Client: My target is SsgG from Streptomyces, and my binder is a nanobody.

Target sequence: MSRPDLALNICLTLAVSSDLHVRVPVRFSYVCADPYAVQISFNITADRKVHWTFARELLAQGMKAAVGLGDIRIAPIESLLDQRFSIELEPPDGFARLEGPVAPIKAWIAKTHEVVPAGSEAGLVDIDRFLEEILTS

Starting nanobody: QVQLVESGGGLVQAGGSLRLSCAASGFTFPPFFMAWYRQAPGKEREWVAAISVFDGETKYADSVKGRFTISRDNAKNTVYLQMNSLKPEDTAVYYCYVYSFRGYWGQGTQVTVSA

A model of the two together, with the target as the first chain:
Amino acid sequence: MSRPDLALNICLTLAVSSDLHVRVPVRFSYVCADPYAVQISFNITADRKVHWTFARELLAQGMKAAVGLGDIRIAPIESLLDQRFSIELEPPDGFARLEGPVAPIKAWIAKTHEVVPAGSEAGLVDIDRFLEEILTS
Amino acid sequence: QVQLVESGGGLVQAGGSLRLSCAASGFTFPPFFMAWYRQAPGKEREWVAAISVFDGETKYADSVKGRFTISRDNAKNTVYLQMNSLKPEDTAVYYCYVYSFRGYWGQGTQVTVSA
């Protein structure tokens, strides 16, 4: 059985002020072993990462309309040229607002749906191995 | 816990140079970027220069381009501002700023440029 990991490496923009925008490299990750979730990661050093894990559906909905759950809020942004989105992250003592283009995110989400369609995530549970562990122990 | 310690300010004649330093420590999350701001008497604090922790990209306010250079020492978590061709209008308190999901400010160091 194929279990491809899907990743998107993209630069998002941290808007500090009207005159200061900082490009932030981020990685979106999807693995079939956790089929309901996606991860956004910041690779700050070789041995230190900052990441959030959240529902794939939350990311998909956030490209279309404002949504939020816990310390993550995602919304589209009005733009004359390209569709853009914001993602707001609120760790306990902080806040970051990152902005980027919708099109690469939508395309990447669509790729994750090609590998694991919405509604078929439960089919990745190895029911035979689970039953074997129960029956033999 | 977070500490930002600036140094290197002082009095200098127009056309002179100064190098500011800011040592940063005590962060829960590693910084995203480090920057310098300045505030002249009676004016709002303004951004001067920034450097990305991720790729070392630098950005400058138009008023200092070509004269100021921001750099950092990854091993020491220290940011520097080399200020050349100083003008009286560069007179201000210069503040170190570090962003790590929230902003942290240094105490400020005075730079005075005499005519």

What does the site look like?

Consultant: It is largely hydrophobic, with target strands carrying L14, V22, R23, V24, F42, I44, V50 and W52, and a loop running from P91 to F95. All three nanobody CDR loops and some framework residues meet it. Numbering is sequential along each chain, with no antibody scheme. Every structure and binding outcome here is computed, not measured.

Client: Is Y99K a mutation I'd regret ordering?

Consultant: Probably; predicted binding gets worse. In CDR3, Y99 rests against target L14 and hydrogen-bonds to the backbone of target F95. The lysine design has no reliable pose, perhaps because a flexible, charged side chain suits that greasy spot poorly. The starting nanobody remains our baseline.

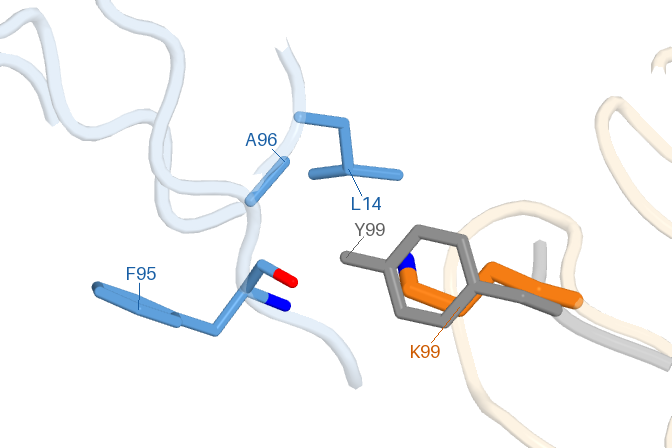
Y99K laid onto the earlier pose, with the old side chain gray, the new one orange, and target L14, F95 and A96 blue. Here and below, any dashes link polar atoms that lie close in one sampled model; the text goes by what most predictions agree on, which may be fewer bonds.

Client: I'm deciding whether to order S52I. Does it bind better or worse than the baseline?

Consultant: Worse; predicted binding drops. S52 in CDR2 only grazes target V22 and R23, and the isoleucine design cannot be placed confidently. A bulkier, branched side chain may not fit there.

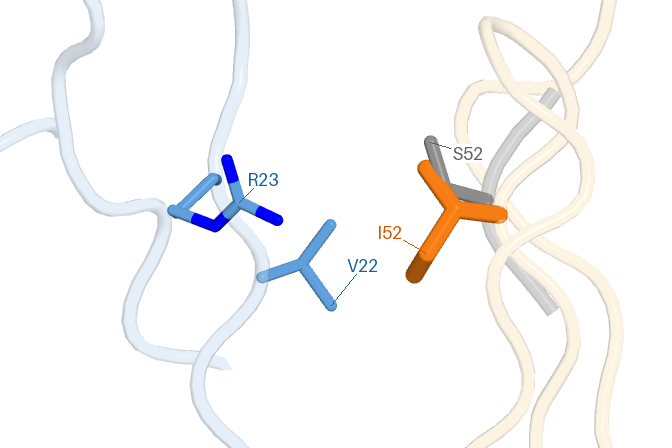
S52I beside target V22 and R23.

Client: Does Y99I with R102N reduce binding?

Consultant: Yes, it is predicted to. These CDR3 mutations remove the ring against target L14 and an arginine that brushes target D93 and G94. No dependable pose emerges, and neither mutation can be blamed alone.

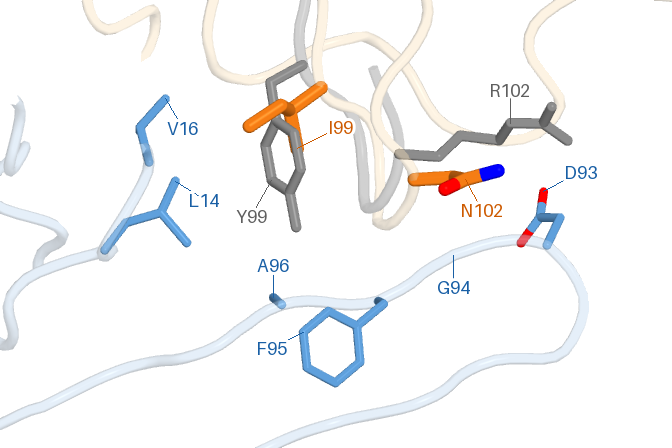
Y99I and R102N near target L14, D93, G94 and F95.

Client: Is binding better after Y99F, or not?

Consultant: Better, yes, in the prediction. F99 keeps the packing against target L14 while giving up the hydrogen bond to target F95. That suggests the ring is the useful part, and the polar hydroxyl may cost more to bury than it repays. This design becomes the baseline.

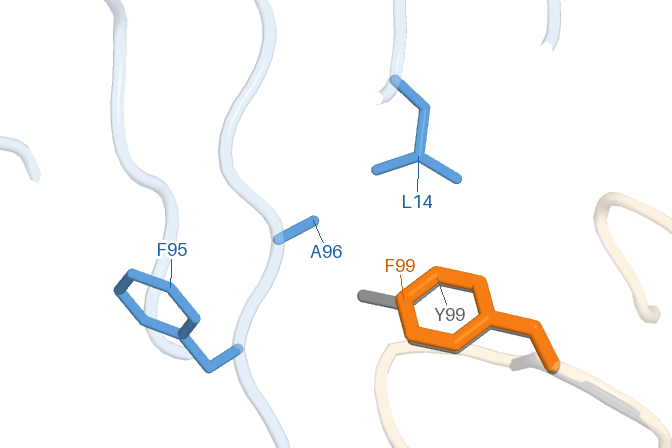
Y99F beside target L14, F95 and A96.

Client: How would you characterise the impact of R102K on the bound state?

Consultant: The modelled bound state is essentially unaltered. The arginine skims target D93 and G94, and the lysine skims only D93. Both offer a positive charge with little contact, which may explain the tie. The baseline keeps R102.

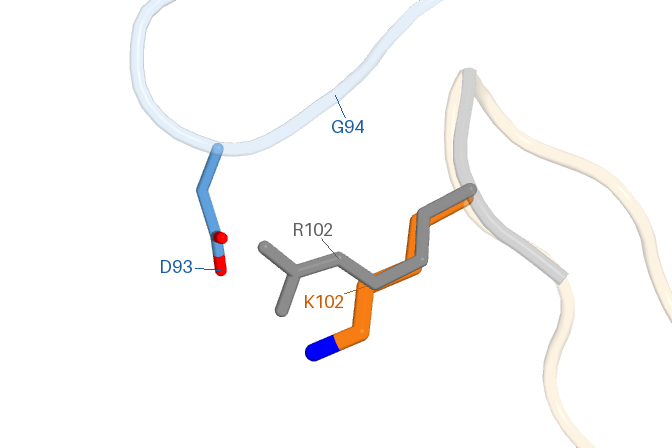
R102K beside target D93 and G94.

Client: What's the verdict on F32W?

Consultant: Neutral; predicted binding is about the same. In this baseline, F32 of CDR1 lies against target V24 and I44. Tryptophan keeps both and also reaches target L14, F42 and A96. The larger ring evidently fits, but the contacts don't explain why it brings no gain. F32 stays.

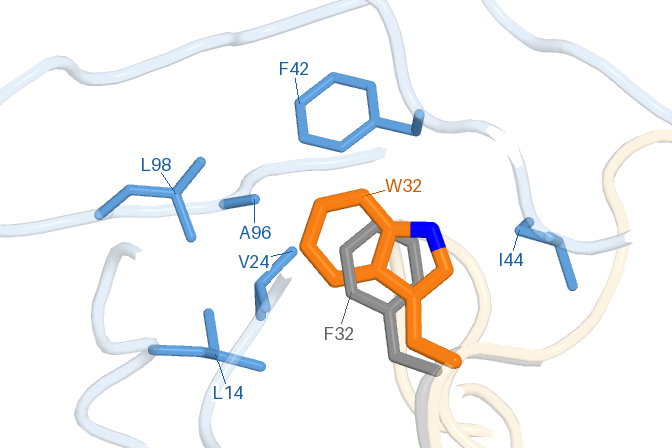
F32W among target L14, V24, F42, I44 and A96.

Client: Would I regret ordering P31S with F33M?

Consultant: Probably; predicted binding gets far worse. In CDR1, P31 hardly meets target I44, whereas F33 sits against target L14, V16 and V22. The design has no trustworthy pose. Losing either the flat ring or proline's rigidity could be responsible.

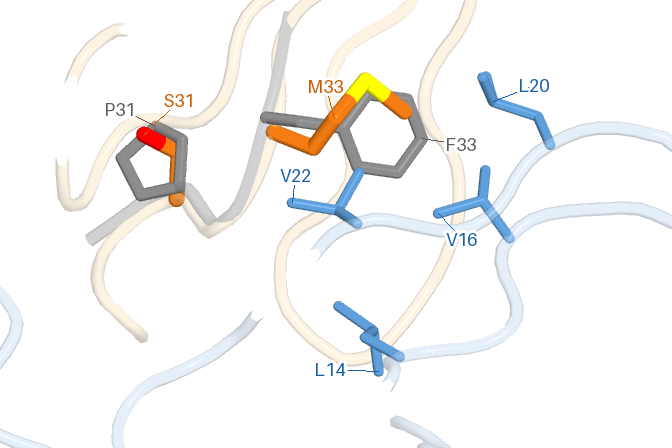
P31S and F33M with target L14, V16, L20 and V22.

Client: I'm considering F27Y, F29N, S52N and K59S together. Better or worse than the baseline?

Consultant: Better; predicted binding improves. In CDR2, S52 only brushes target R23, while N52 hydrogen-bonds to its backbone and packs against target V22. Framework K59 gives up a hydrogen bond to the target H21 backbone, leaving S59 grazing target L20. In CDR1, position 27 still skims target R48, and N29 keeps target V50 but loses P91. Binder F32 also gains target L14. Asparagine's amide suits an exposed strand backbone, so it may contribute, though no mutation is isolated. All four enter the baseline.

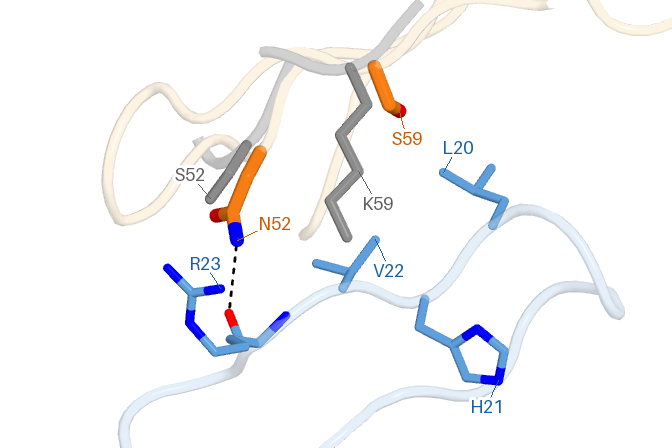
S52N and K59S along target L20, H21, V22 and R23.

Client: Does F33Y reduce binding?

Consultant: Yes, predicted binding falls sharply. F33 nestles among target L14, V16, L20 and V22, and tyrosine loses L14. Binder W47 and A50 both lose target L20, binder F32 trades target V24 for I44, and binder F99 gains target V16. The likely cause is a hydroxyl that this hydrophobic patch cannot accommodate without disturbing the packing around it.

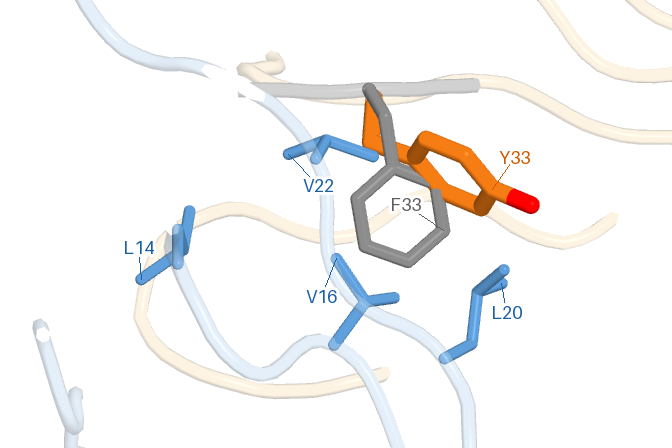
F33Y among target L14, V16, L20 and V22.

Client: Is binding better after F32Q, or not?

Consultant: No, it's predicted to be far worse. F32 covers target L14, V24 and F42, and with glutamine no convincing pose appears. Since tryptophan is tolerated in an earlier design, this position seems to want a large hydrophobic ring.

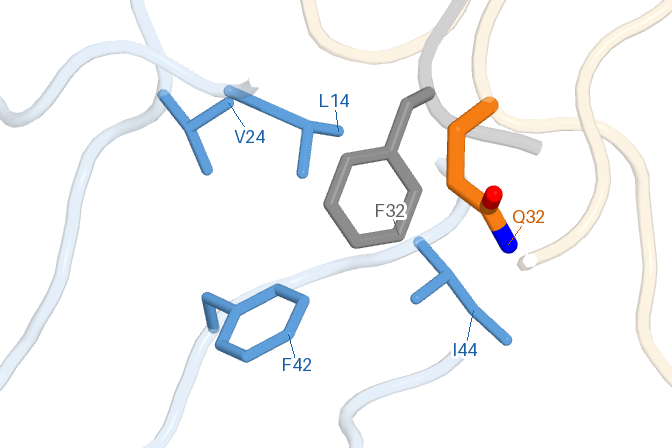
F32Q near target L14, V24, F42 and I44.

Client: How do F32M and F101L together affect the bound state?

Consultant: The modelled bound state is strongly destabilised. Besides the F32 ring, this removes the CDR3 ring lying against target V50, W52, L89, P91 and A96, at a residue whose backbone hydrogen-bonds to that of target F95. The new pose is uncertain. Both replacements are hydrophobic, so shape and size probably matter at one or both positions.

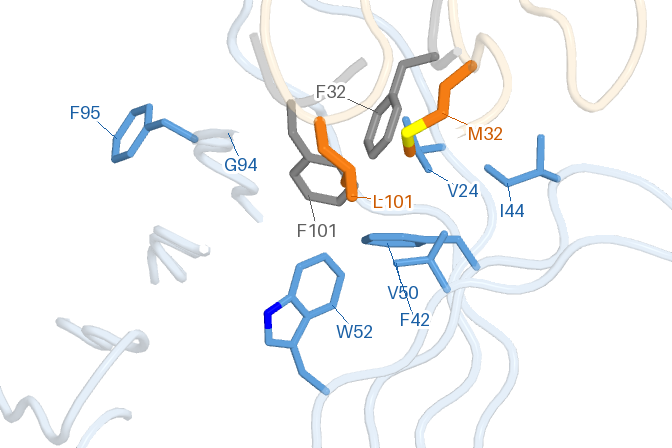
F32M and F101L with target V24, F42, V50, W52 and F95.

Client: What's the verdict on Y27F, N52W, F54I and E57G?

Consultant: Unfavourable, with much weaker predicted binding. Binder Y27 and E57 only graze target R48 and R23, respectively. But binder N52 bonds to the target R23 backbone, and binder F54 covers target V24 and P25. Crowding at 52 or lost packing at 54 is plausible, though there is no reliable pose to check.

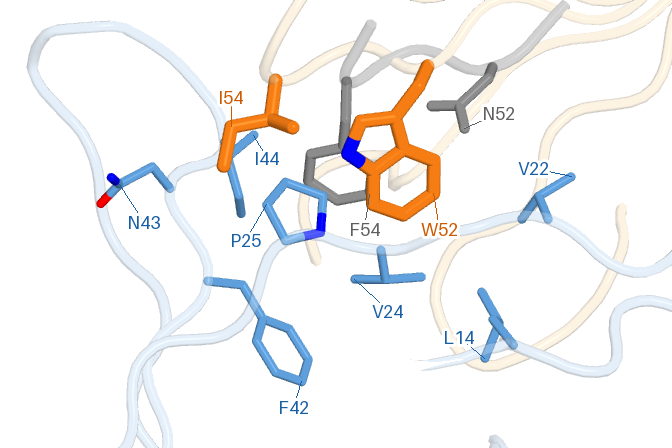
N52W and F54I near target V22, V24, P25 and I44.

Client: Is a design with F54Y, D55N, E57D and R102V one I'd regret ordering?

Consultant: Probably; expected binding is far worse. The pose shifts, and Y54 merely brushes target N43 instead of covering V24 and P25. Neutral N55 loses the salt bridge to target R23, and neither it nor D57 holds a steady contact. V102 gains packing against target G94, while binder P30 loses target R48. CDR2 appears to lose its grip, but the mutations' effects can't be separated.

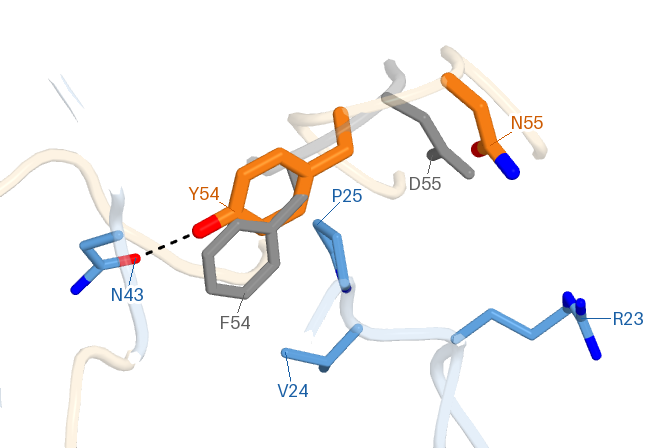
F54Y and D55N with target R23, V24, P25 and N43.

Client: I'm weighing F33L, F54L, S59R and F99I. Does that design bind better or worse?

Consultant: Worse; predicted binding drops steeply. Smaller aliphatic side chains replace rings that cover the target from L14 to P25, and arginine replaces a serine grazing target L20. The design can't be placed with confidence, possibly because too much flat packing surface goes at once.

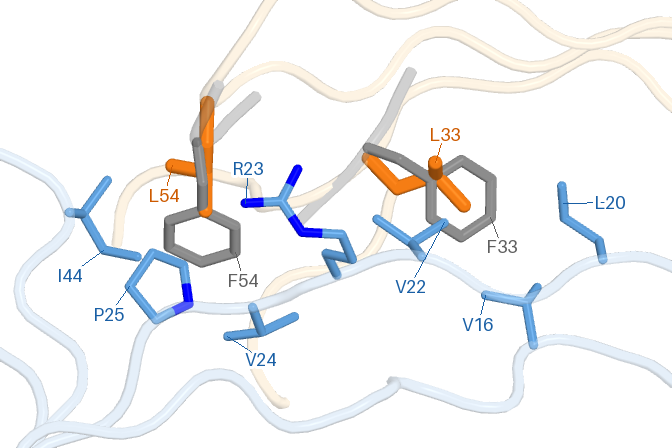
F33L and F54L with target V16, L20, V22, V24 and P25.

Client: Does N29W with P31T reduce binding?

Consultant: No, it increases predicted binding. N29 packs only against target V50, whereas W29 also reaches target W52 and P91. Neither residue at binder position 31 makes steady contact. Binder F101 trades target V50 for F42, and binder P30 loses target R48. The broad indole plausibly covers this hydrophobic patch better, though threonine could help through loop shape. Both mutations join the baseline.

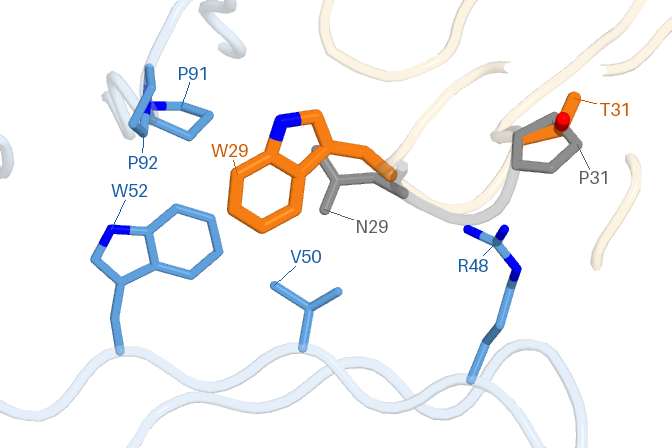
N29W and P31T with target R48, V50, W52 and P91.

Client: Is binding better after Y27F, T31P, F32L and F54W, or not?

Consultant: No, it's computed to be far worse. The first two restore starting residues at positions with little or no contact. The others shrink the side chain against target L14, V24 and F42 and enlarge the one against target V24, P25 and I44. A size mismatch is a reasonable guess, with no dependable pose to confirm it.

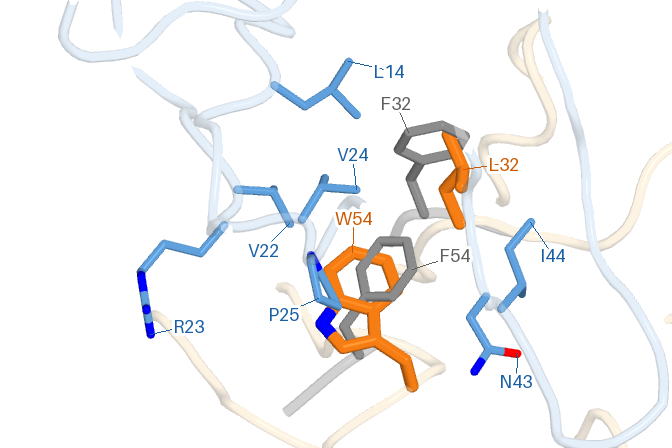
F32L and F54W near target L14, V24, P25 and I44.

Client: How would you characterise the impact of F101K?

Consultant: The predicted bound state is greatly destabilised. F101 lies among target F42, W52, L89, P91, G94 and A96, with its backbone bonded to that of target F95. The lysine design finds no convincing pose, probably because it would bury a charge in a hydrophobic pocket.

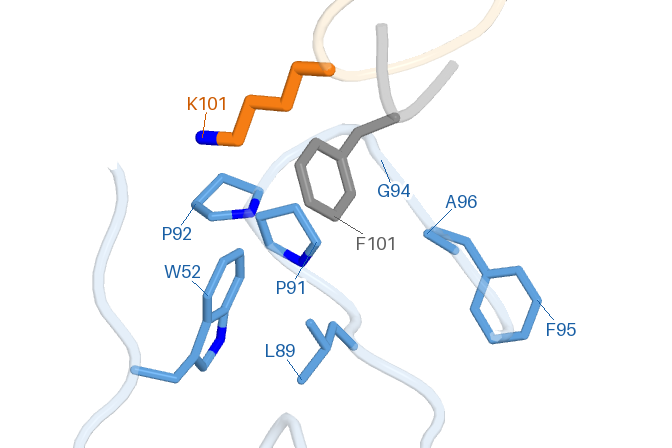
F101K laid onto the earlier pose, with target W52, L89, P91, F95 and A96.

Client: Which design is best overall?

Consultant: The one carrying F27Y, F29W, P31T, S52N, K59S and Y99F relative to the start. Its predicted binding is far better than the starting nanobody's, and its interface is modelled with confidence.

Final sequence: QVQLVESGGGLVQAGGSLRLSCAASGYTWPTFFMAWYRQAPGKEREWVAAINVFDGETSYADSVKGRFTISRDNAKNTVYLQMNSLKPEDTAVYYCYVFSFRGYWGQGTQVTVSA

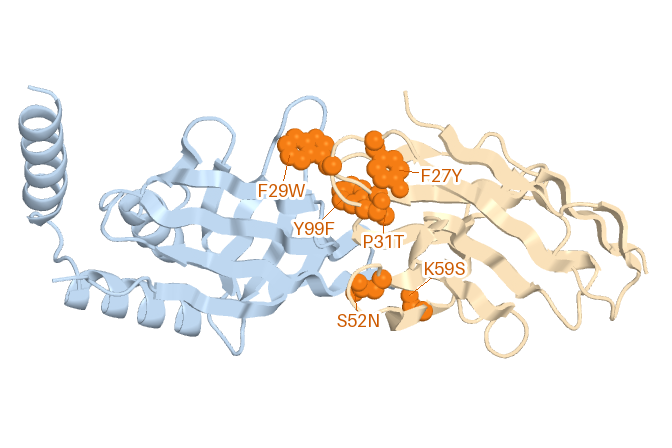
The final complex, with the target pale blue, the binder pale orange, and side chains that differ from the start as orange spheres.

Client: So what does this target want from a binder?

Consultant: The predictions favour aromatic rings spread over its hydrophobic face. Binder F33 covers target L14, V16, L20 and V22, and binder F101 fills the pocket by target W52 and L89. Binder position 32 takes phenylalanine or tryptophan, and 99 does best with phenylalanine. On evidence from combined mutations only, they also favour binder W29 against target V50, W52 and P91, and binder F54 against target V24, P25 and I44.

Polar contacts accompany that packing: binder N52 bonds to the backbone of target R23 while binder D55 pairs with its charge, and binder T28 and F101 make backbone hydrogen bonds with target R48 and F95, respectively. Framework W47 and A50 cover target L20.

In the binder, the predictions argue against lysine at 99 or 101, glutamine at 32, tyrosine at 33 and isoleucine at 52. Every design that swaps an interface ring for leucine, isoleucine or methionine also fares worse, though always alongside other mutations, so the favoured course is to keep those positions aromatic.